User: The target is a sulfhydryl oxidase from Nematocida: MNIFSQGKEKPGLSQKEKAEVGRSTWNLLHAIARRYPDTPSKKEQKAVYDLFESLHILYPCKPCASSISAFKKSNLLRAQNRSSLIFSFCEFHNWINIKLNKPRIDCTAFTEAELNPGITHSHSKFISTIKTRIISIIHQIKSIL

The starting antibody Fv: VH: QVQLQQSGAELVRPGTSVKISCKASGYIFRPFGMGWVKQRPGHGLEWIGDIIPLLGKPNYNEKFKGKATLTADTSSSTAYMQLSSLTSEDSAVYFCATESFRSEYWGQGTTLTVSS VL: DIQMTQSSSSFSVSLGDRTTITCKASEDIYYALAWFQQKPGNAPRLLISGASNLQTGVPSRFSGSGSGKDYTLSITSLQTEDVATYYCQQTFSKPFTFGGGTKLEIK

Structure prediction before any mutation:
Amino acid sequence: MNIFSQGKEKPGLSQKEKAEVGRSTWNLLHAIARRYPDTPSKKEQKAVYDLFESLHILYPCKPCASSISAFKKSNLLRAQNRSSLIFSFCEFHNWINIKLNKPRIDCTAFTEAELNPGITHSHSKFISTIKTRIISIIHQIKSIL
Amino acid sequence: QVQLQQSGAELVRPGTSVKISCKASGYIFRPFGMGWVKQRPGHGLEWIGDIIPLLGKPNYNEKFKGKATLTADTSSSTAYMQLSSLTSEDSAVYFCATESFRSEYWGQGTTLTVSS
Amino acid sequence: DIQMTQSSSSFSVSLGDRTTITCKASEDIYYALAWFQQKPGNAPRLLISGASNLQTGVPSRFSGSGSGKDYTLSITSLQTEDVATYYCQQTFSKPFTFGGGTKLEIK
């Protein structure tokens, strides 16, 4: 008779699983904020708070879920416009990174960049990559001839 | 130190326009909203609208559409509110206020008196 | 528009006592509520944001609570400098409407 299995809870996520879920969660949150309307409806604003309520309940890491709840109830979660949501999610990410001894980001600078992307290094790098591929193709053609 | 410095008191005639300025210092002006508030005795505080200087598109309380025009000049860190077709109902103190989620800083107020 | 109602226009309270000021929203505002103090001739001063977050430099005798539609500003150990008008403001949905104000007086 096995008597030591009484009251066992399921194992939590492995360290690798936590990292993957965390990265995916951040990617989703920042994508949501980047595309959030500049003048959101009440329904869209409610949806942000409902998202964090659902994450608080369902997130597969209890300490992480507590952090989500605290953030939702704090002045840090602001969904009244895109600028506020970008900044809020950046500050939340920083708060978590500090707890994890990771570098912090200047969220004011980050918000400004997200609002006005303009011509960036990523854009320049993309154009440069296309030019390099065209030049390589031309070079291959010349070497055959 | 964040500071919002508003332009001085205005005494104007009905039917004219006025432009109130709000110069920000010690505050990152471009990415965050600047709101405007009207205060009259007996009417409390009324939110007029806001503008995010980087985006340049204002949002208005419906009550103030056609009355107020909000603009911002990012090079001078100055927000502006123009009030048009002035009547005695526009006599009030007008405030600018930051809409940063960490803190909210208010200008000193600009008294507008519309008098015949 | 979300209507904000402060049920009492004024209170008279003794020094050192506790008082509460209530603010009711016409719909859920999800903790997006600010409390302001205003003295005559001055701009409003932010006391509390996000329903309960005490601002830097505001005395600890001030506190905020509430959820949904119903929010409360509490002042303990009332001081003479607390004589002012107090406003709530919802910051959930534009236009960011204010309550009508509550004037606090000392007996």

How does it sit?

Advisor: VH covers target F87, T108 and L115, with salt bridges to E91 and E112. VL lies against target K42, K46, Y49 and K73. Numbering is sequential along each chain, and residues without a VH or VL label are the target's. All structures and outcomes here are a model's predictions, plausible but untested.

User: VL A32, in CDR-L1, has no steady contact. Give a verdict on VL A32R: tighter, looser or the same?

Advisor: Predicted tighter, so it becomes the running best. The arginine lies against Y49 and L77 and hydrogen-bonds to the backbone of K72, S74 and L77. Its long side chain probably reaches carbonyl oxygens that alanine cannot.

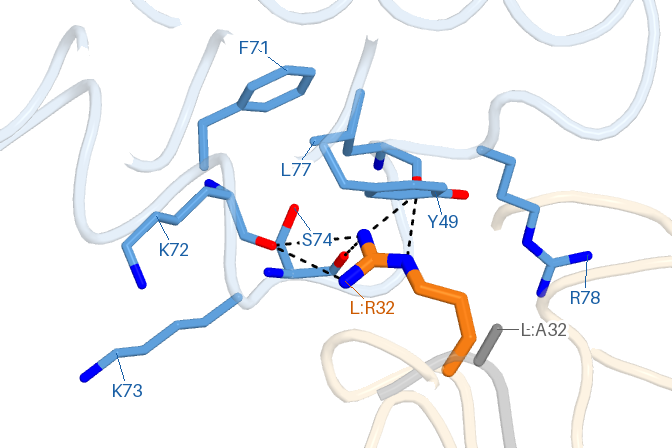
VL A32R near Y49, K72, S74 and L77, with the old side chain gray, the new one orange and target residues blue. Dashes in these pictures mark polar contacts in a single prediction; the text counts only contacts that most of the models share.

User: VL R32 holds that backbone, while VL N53 in CDR-L2 grazes K73, S74 and N75. Does VL R32V+N53S make a weaker binder?

Advisor: Yes, weaker in the model. Valine keeps only Y49. Serine bonds to the K73 backbone, but that probably cannot replace arginine's network.

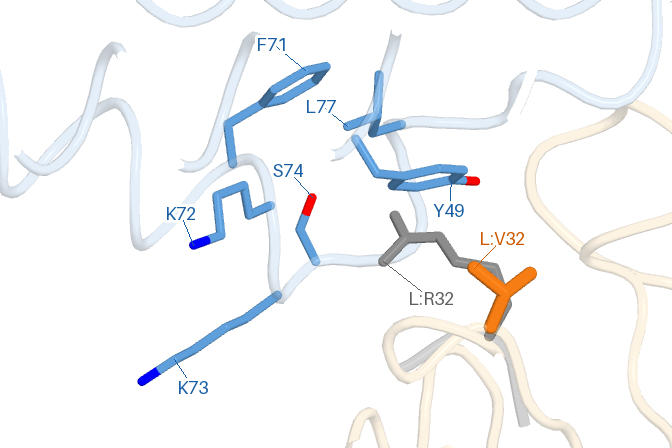
VL R32V with Y49, K72, S74 and L77.

User: VH F101, in CDR-H3, contacts L76, R78, S84 and F87, and its backbone bonds to N75. VL S93, in CDR-L3, hydrogen-bonds to Q45. After VH F101D + VL S93L, how well does it bind?

Advisor: Probably less well. Aspartate retains only L76 and F87, and leucine touches K42 and Q45 without the bond. Either a charge in a greasy patch or the missing bond could be responsible.

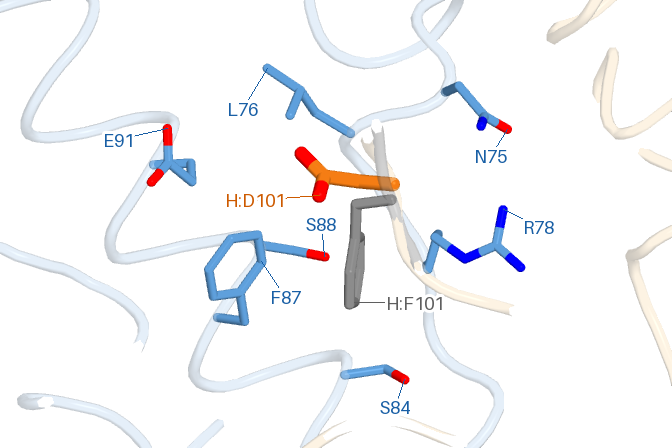
VH F101D with L76, R78, S84 and F87.

User: VH P31, in CDR-H1, touches E112 and bonds to S83 through its backbone. Does VH P31I make the binder stickier?

Advisor: No, it is predicted to be less sticky. Isoleucine keeps both contacts and adds F87, T108, T111 and L115, though VH R30 stops packing against E112. The added contacts don't explain the decline; proline's rigidity may help shape the loop.

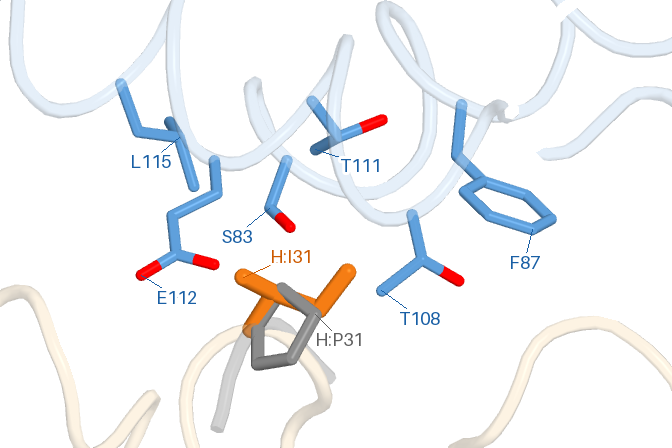
VH P31I with S83, F87, T108, T111, E112 and L115.

User: In CDR-L3, VL T91 brushes Q80 and VL S93 bonds to Q45. Is VL T91P+S93G worse than the running best?

Advisor: Yes, far worse by prediction. Both new residues only skim those partners, and VL R32 loses its bond to K72. A rigid proline near a flexible glycine may reshape the loop.

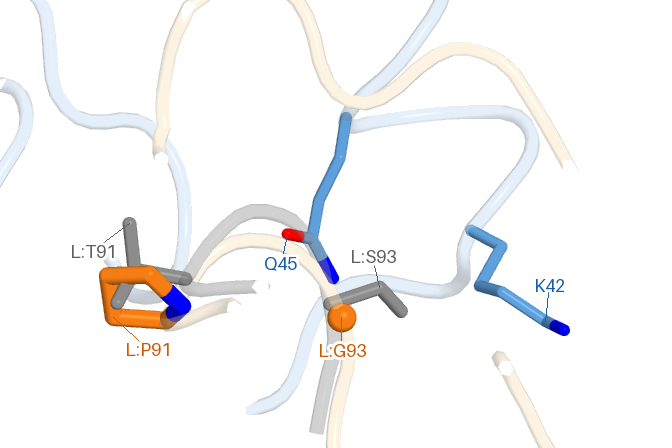
VL T91P+S93G with K42 and Q45.

User: VH F32, in CDR-H1, rests on F87 and T108, and VH S100, in CDR-H3, makes a backbone bond to R78. Would VH F32Y+S100G hurt the grip?

Advisor: Yes, the model expects a much weaker grip. It cannot place this candidate reliably, so no contacts are available to explain why.

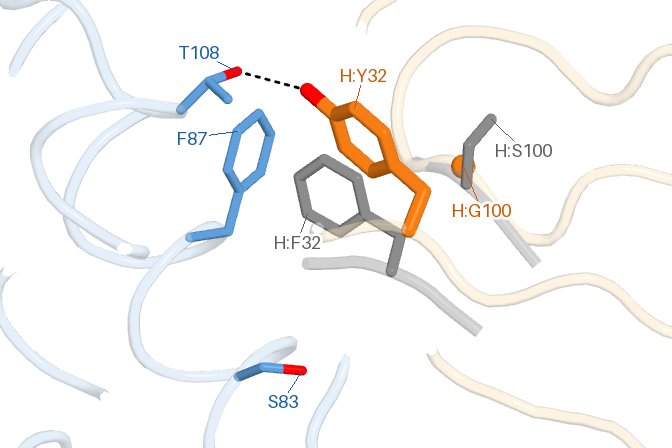
VH F32Y+S100G with S83, F87 and T108.

User: VH I28, in CDR-H1, touches T108, and VL K94, in CDR-L3, hardly reaches Q80 and N81. Your verdict on VH I28T + VL K94Y?

Advisor: Computed to be tighter, and both mutations join the running best. Threonine keeps T108, while tyrosine lies against Q80 and hydrogen-bonds to N81. A ring with a polar tip plausibly suits these amides, although neither mutation is assessed alone.

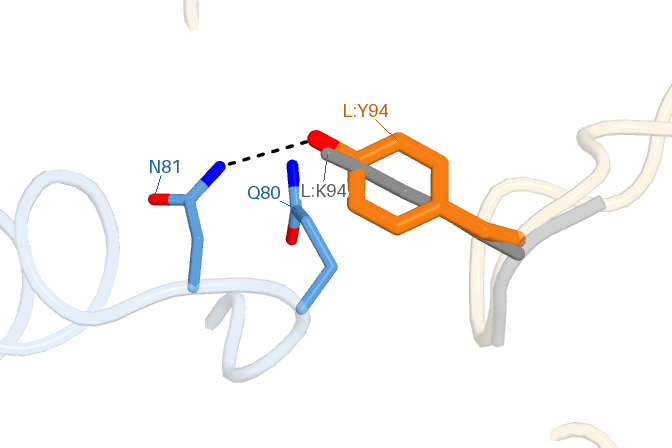
VL K94Y with Q80 and N81.

User: VH R102, in CDR-H3, touches L76 and forms a salt bridge with E91. VL F96, in CDR-L3, rests on Q80. Does VH R102Q + VL F96E weaken binding?

Advisor: Yes, greatly, in the prediction. Neutral glutamine scarcely reaches E91, and glutamate hydrogen-bonds to Q80. One new bond probably cannot repay a lost charge pair and aromatic ring.

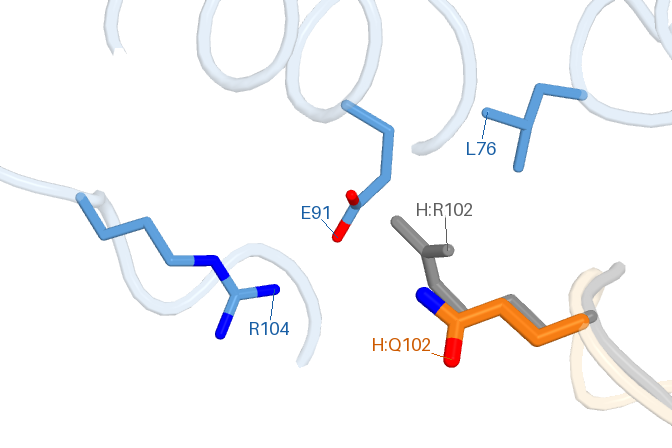
VH R102Q with L76, E91 and R104.

User: VH R30, in CDR-H1, pairs with E112, and VL R32 holds Y49 and the nearby backbone. How well does VH R30N + VL R32M bind?

Advisor: Probably far less well. Asparagine reduces the salt bridge to a hydrogen bond. Methionine touches Y49 and R78 but, like valine, has no side-chain donor for the backbone, suggesting that length alone is insufficient.

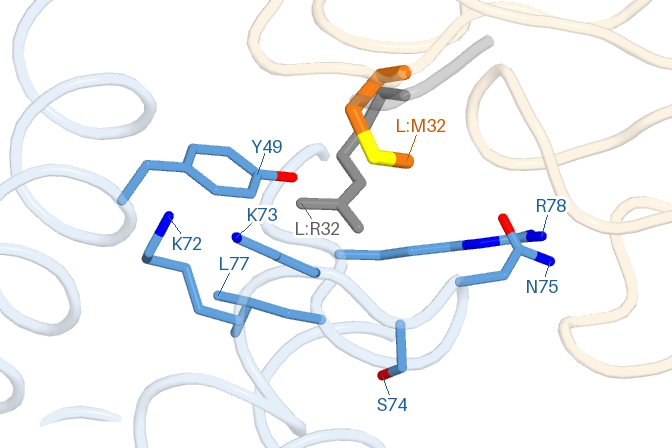
VL R32M with Y49, K72, S74, L77 and R78.

User: VH P31 still contacts S83 and E112. Does VH P31I make the updated running best stickier?

Advisor: No, less sticky in the model. Isoleucine again adds F87, T108 and T111, while VL E27 loses a salt bridge to K46. The repeat suggests that proline matters beyond what it touches.

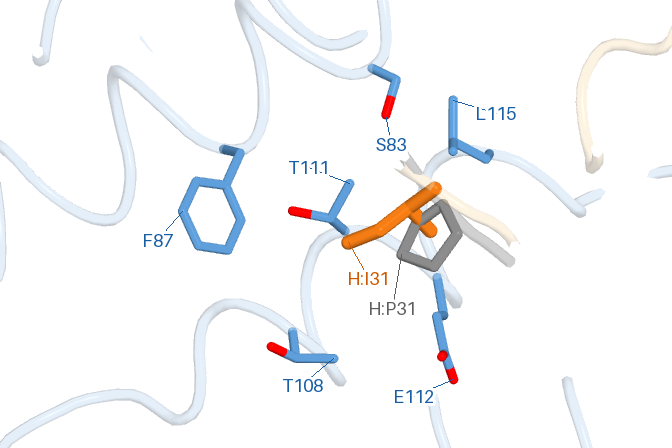
VH P31I with S83, F87, T108, T111 and E112.

User: Framework residue VL S49 touches N75, and VL S93 bonds to Q45. Is VL S49A+S93W worse than the running best?

Advisor: Yes, it is predicted to be much worse. Alanine keeps N75. Tryptophan spreads over S41, K42 and Q45 without the bond, and VL E27 loses K42 and K46. The bulky ring may crowd this edge.

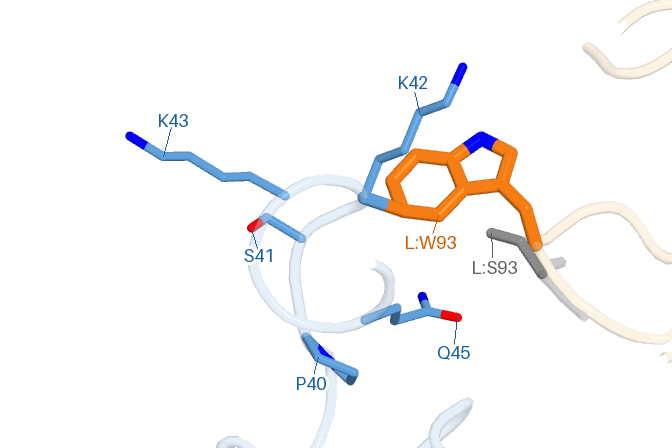
VL S93W with S41, K42 and Q45.

User: VH T28 rests on T108. Would VH T28S hurt the grip?

Advisor: No, predicted binding holds about steady, and the running best keeps threonine. Serine only grazes T108, so that contact probably contributes little.

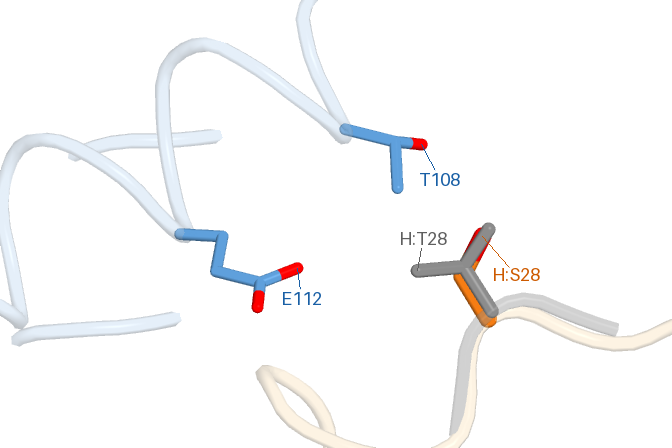
VH T28S with T108 and E112.

User: VL Y30, in CDR-L1, lies against Y49 and hydrogen-bonds to D50, while VL F96 covers Q80. Tighter, looser or the same with VL Y30H+F96G?

Advisor: Far looser by prediction, with no trustworthy placement on the target. Shrinking one ring and deleting another may remove too much packing, but contacts cannot confirm that.

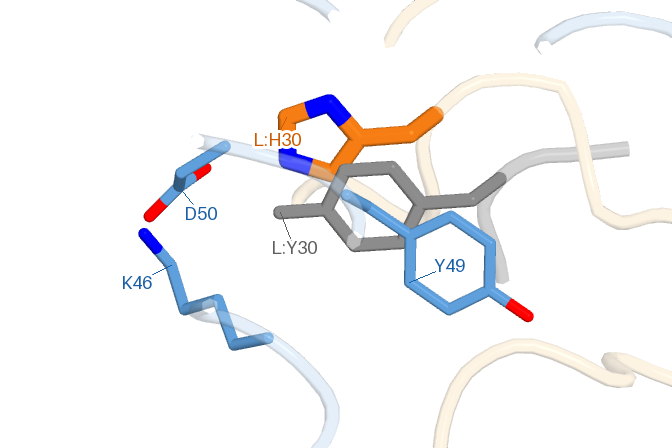
VL Y30H with K46, Y49 and D50.

User: VH E99 and VH E104, in CDR-H3, have no steady contacts. Does VH E99D+E104F make a weaker binder?

Advisor: No, a stronger one in the model, and both enter the running best. Aspartate forms a salt bridge with R78, which also gains a bond to the VL T91 backbone. The shorter acid may position its charge better. Phenylalanine makes no steady contact, but could help indirectly.

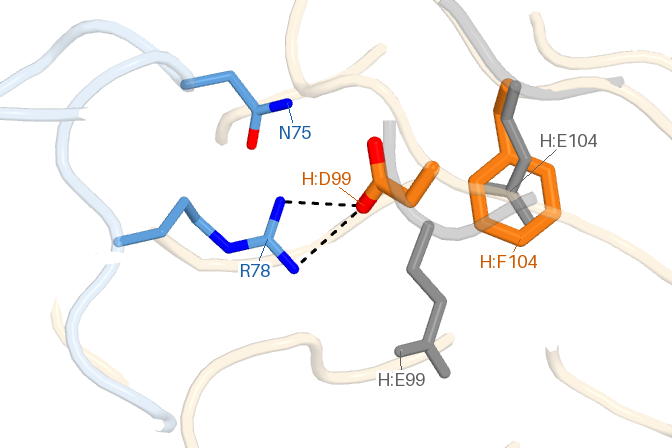
VH E99D+E104F with N75 and R78.

User: VH R30 pairs with E112, and VH F101 contacts N75, L76, R78, S84 and F87. After VH R30G+F101L, how well does it bind?

Advisor: Probably less well. Glycine loses E112. Leucine keeps most contacts, but both it and VH R102 let go of L76. The missing salt bridge, the smaller hydrophobic side chain or both could explain it.

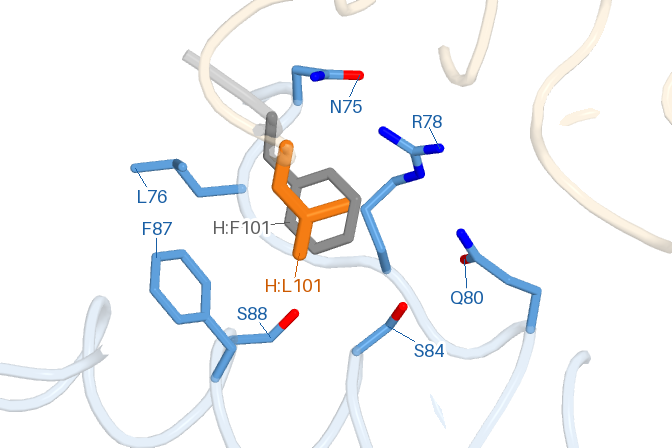
VH F101L with N75, L76, R78, S84 and F87.

User: VL Y30 lies against K46 and Y49, and VL S93 bonds to Q45. Is VL Y30M+S93K stickier?

Advisor: No, it is expected to be much less sticky. Methionine keeps Y49 and trades K46 for K72. Lysine touches K42 and Q45 without the bond, and VL E27 loses its salt bridge to K42. Added positive charge probably suits this lysine-rich helix poorly, and the lost ring may matter too.

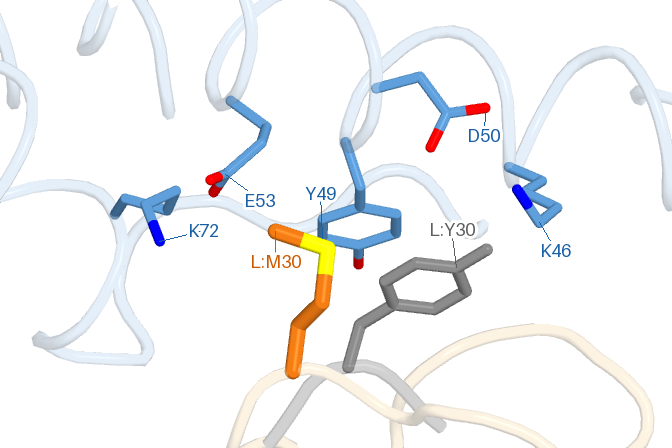
VL Y30M with K46, Y49 and K72.

User: VL S49 touches N75, and VL S93 bonds to Q45. Is VL S49R+S93A worse than the running best?

Advisor: Yes, far worse in the prediction. Arginine keeps N75 but sits near the like charge of R78, alanine gives up the Q45 bond, and VH F101 loses its bond to N75. Repulsion and the lost bonds may all contribute.

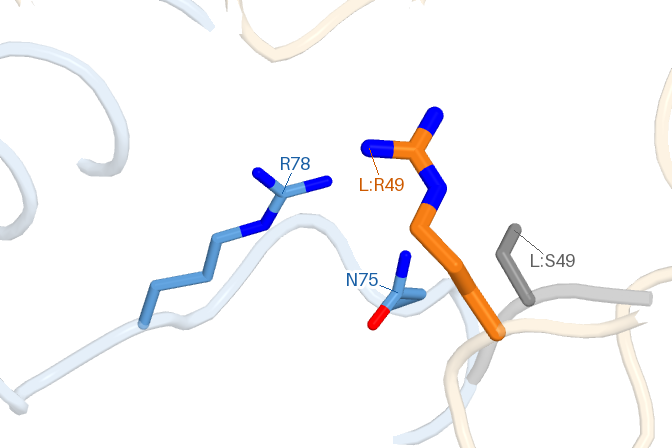
VL S49R with N75 and R78.

User: Which design is best overall?

Advisor: The one carrying VH I28T+E99D+E104F and VL A32R+K94Y. It is predicted to bind far better than the start, with a confidently modelled interface.

Its sequence: VH: QVQLQQSGAELVRPGTSVKISCKASGYTFRPFGMGWVKQRPGHGLEWIGDIIPLLGKPNYNEKFKGKATLTADTSSSTAYMQLSSLTSEDSAVYFCATDSFRSFYWGQGTTLTVSS VL: DIQMTQSSSSFSVSLGDRTTITCKASEDIYYRLAWFQQKPGNAPRLLISGASNLQTGVPSRFSGSGSGKDYTLSITSLQTEDVATYYCQQTFSYPFTFGGGTKLEIK

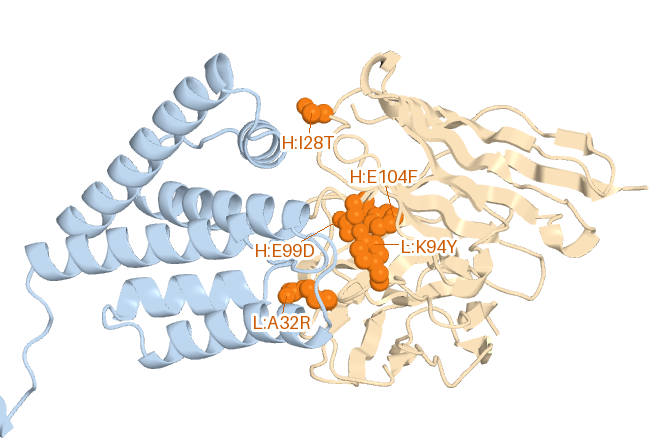
The whole final complex, with the target pale blue, the binder pale orange and side chains that differ from the start as orange spheres.

User: What does this target want from a binder?

Advisor: The predictions favor arginine at VL 32, donating hydrogen bonds to the backbone of K72, S74 and L77; this is the one gain isolated by a single mutation. They also favor complementary charges, with VH D99 facing R78, VH R102 facing E91 and VH R30 facing E112. Rings appear to suit the packing sites: VH F32 and VH F101 at F87, VL Y30 at Y49, and VL Y94 and VL F96 at Q80. Small, polar VL S93 appears to suit Q45. Those preferences are less certain because they come from paired mutations.

VH 31 prefers proline to isoleucine despite making fewer contacts, while VH 28 accepts threonine or serine. The predictions argue against removing hydrogen-bond donors at VL 32, adding bulk at VL 93, stripping out interface rings, or placing new positive charge at VL 49 beside R78 or at VL 93 beside K42.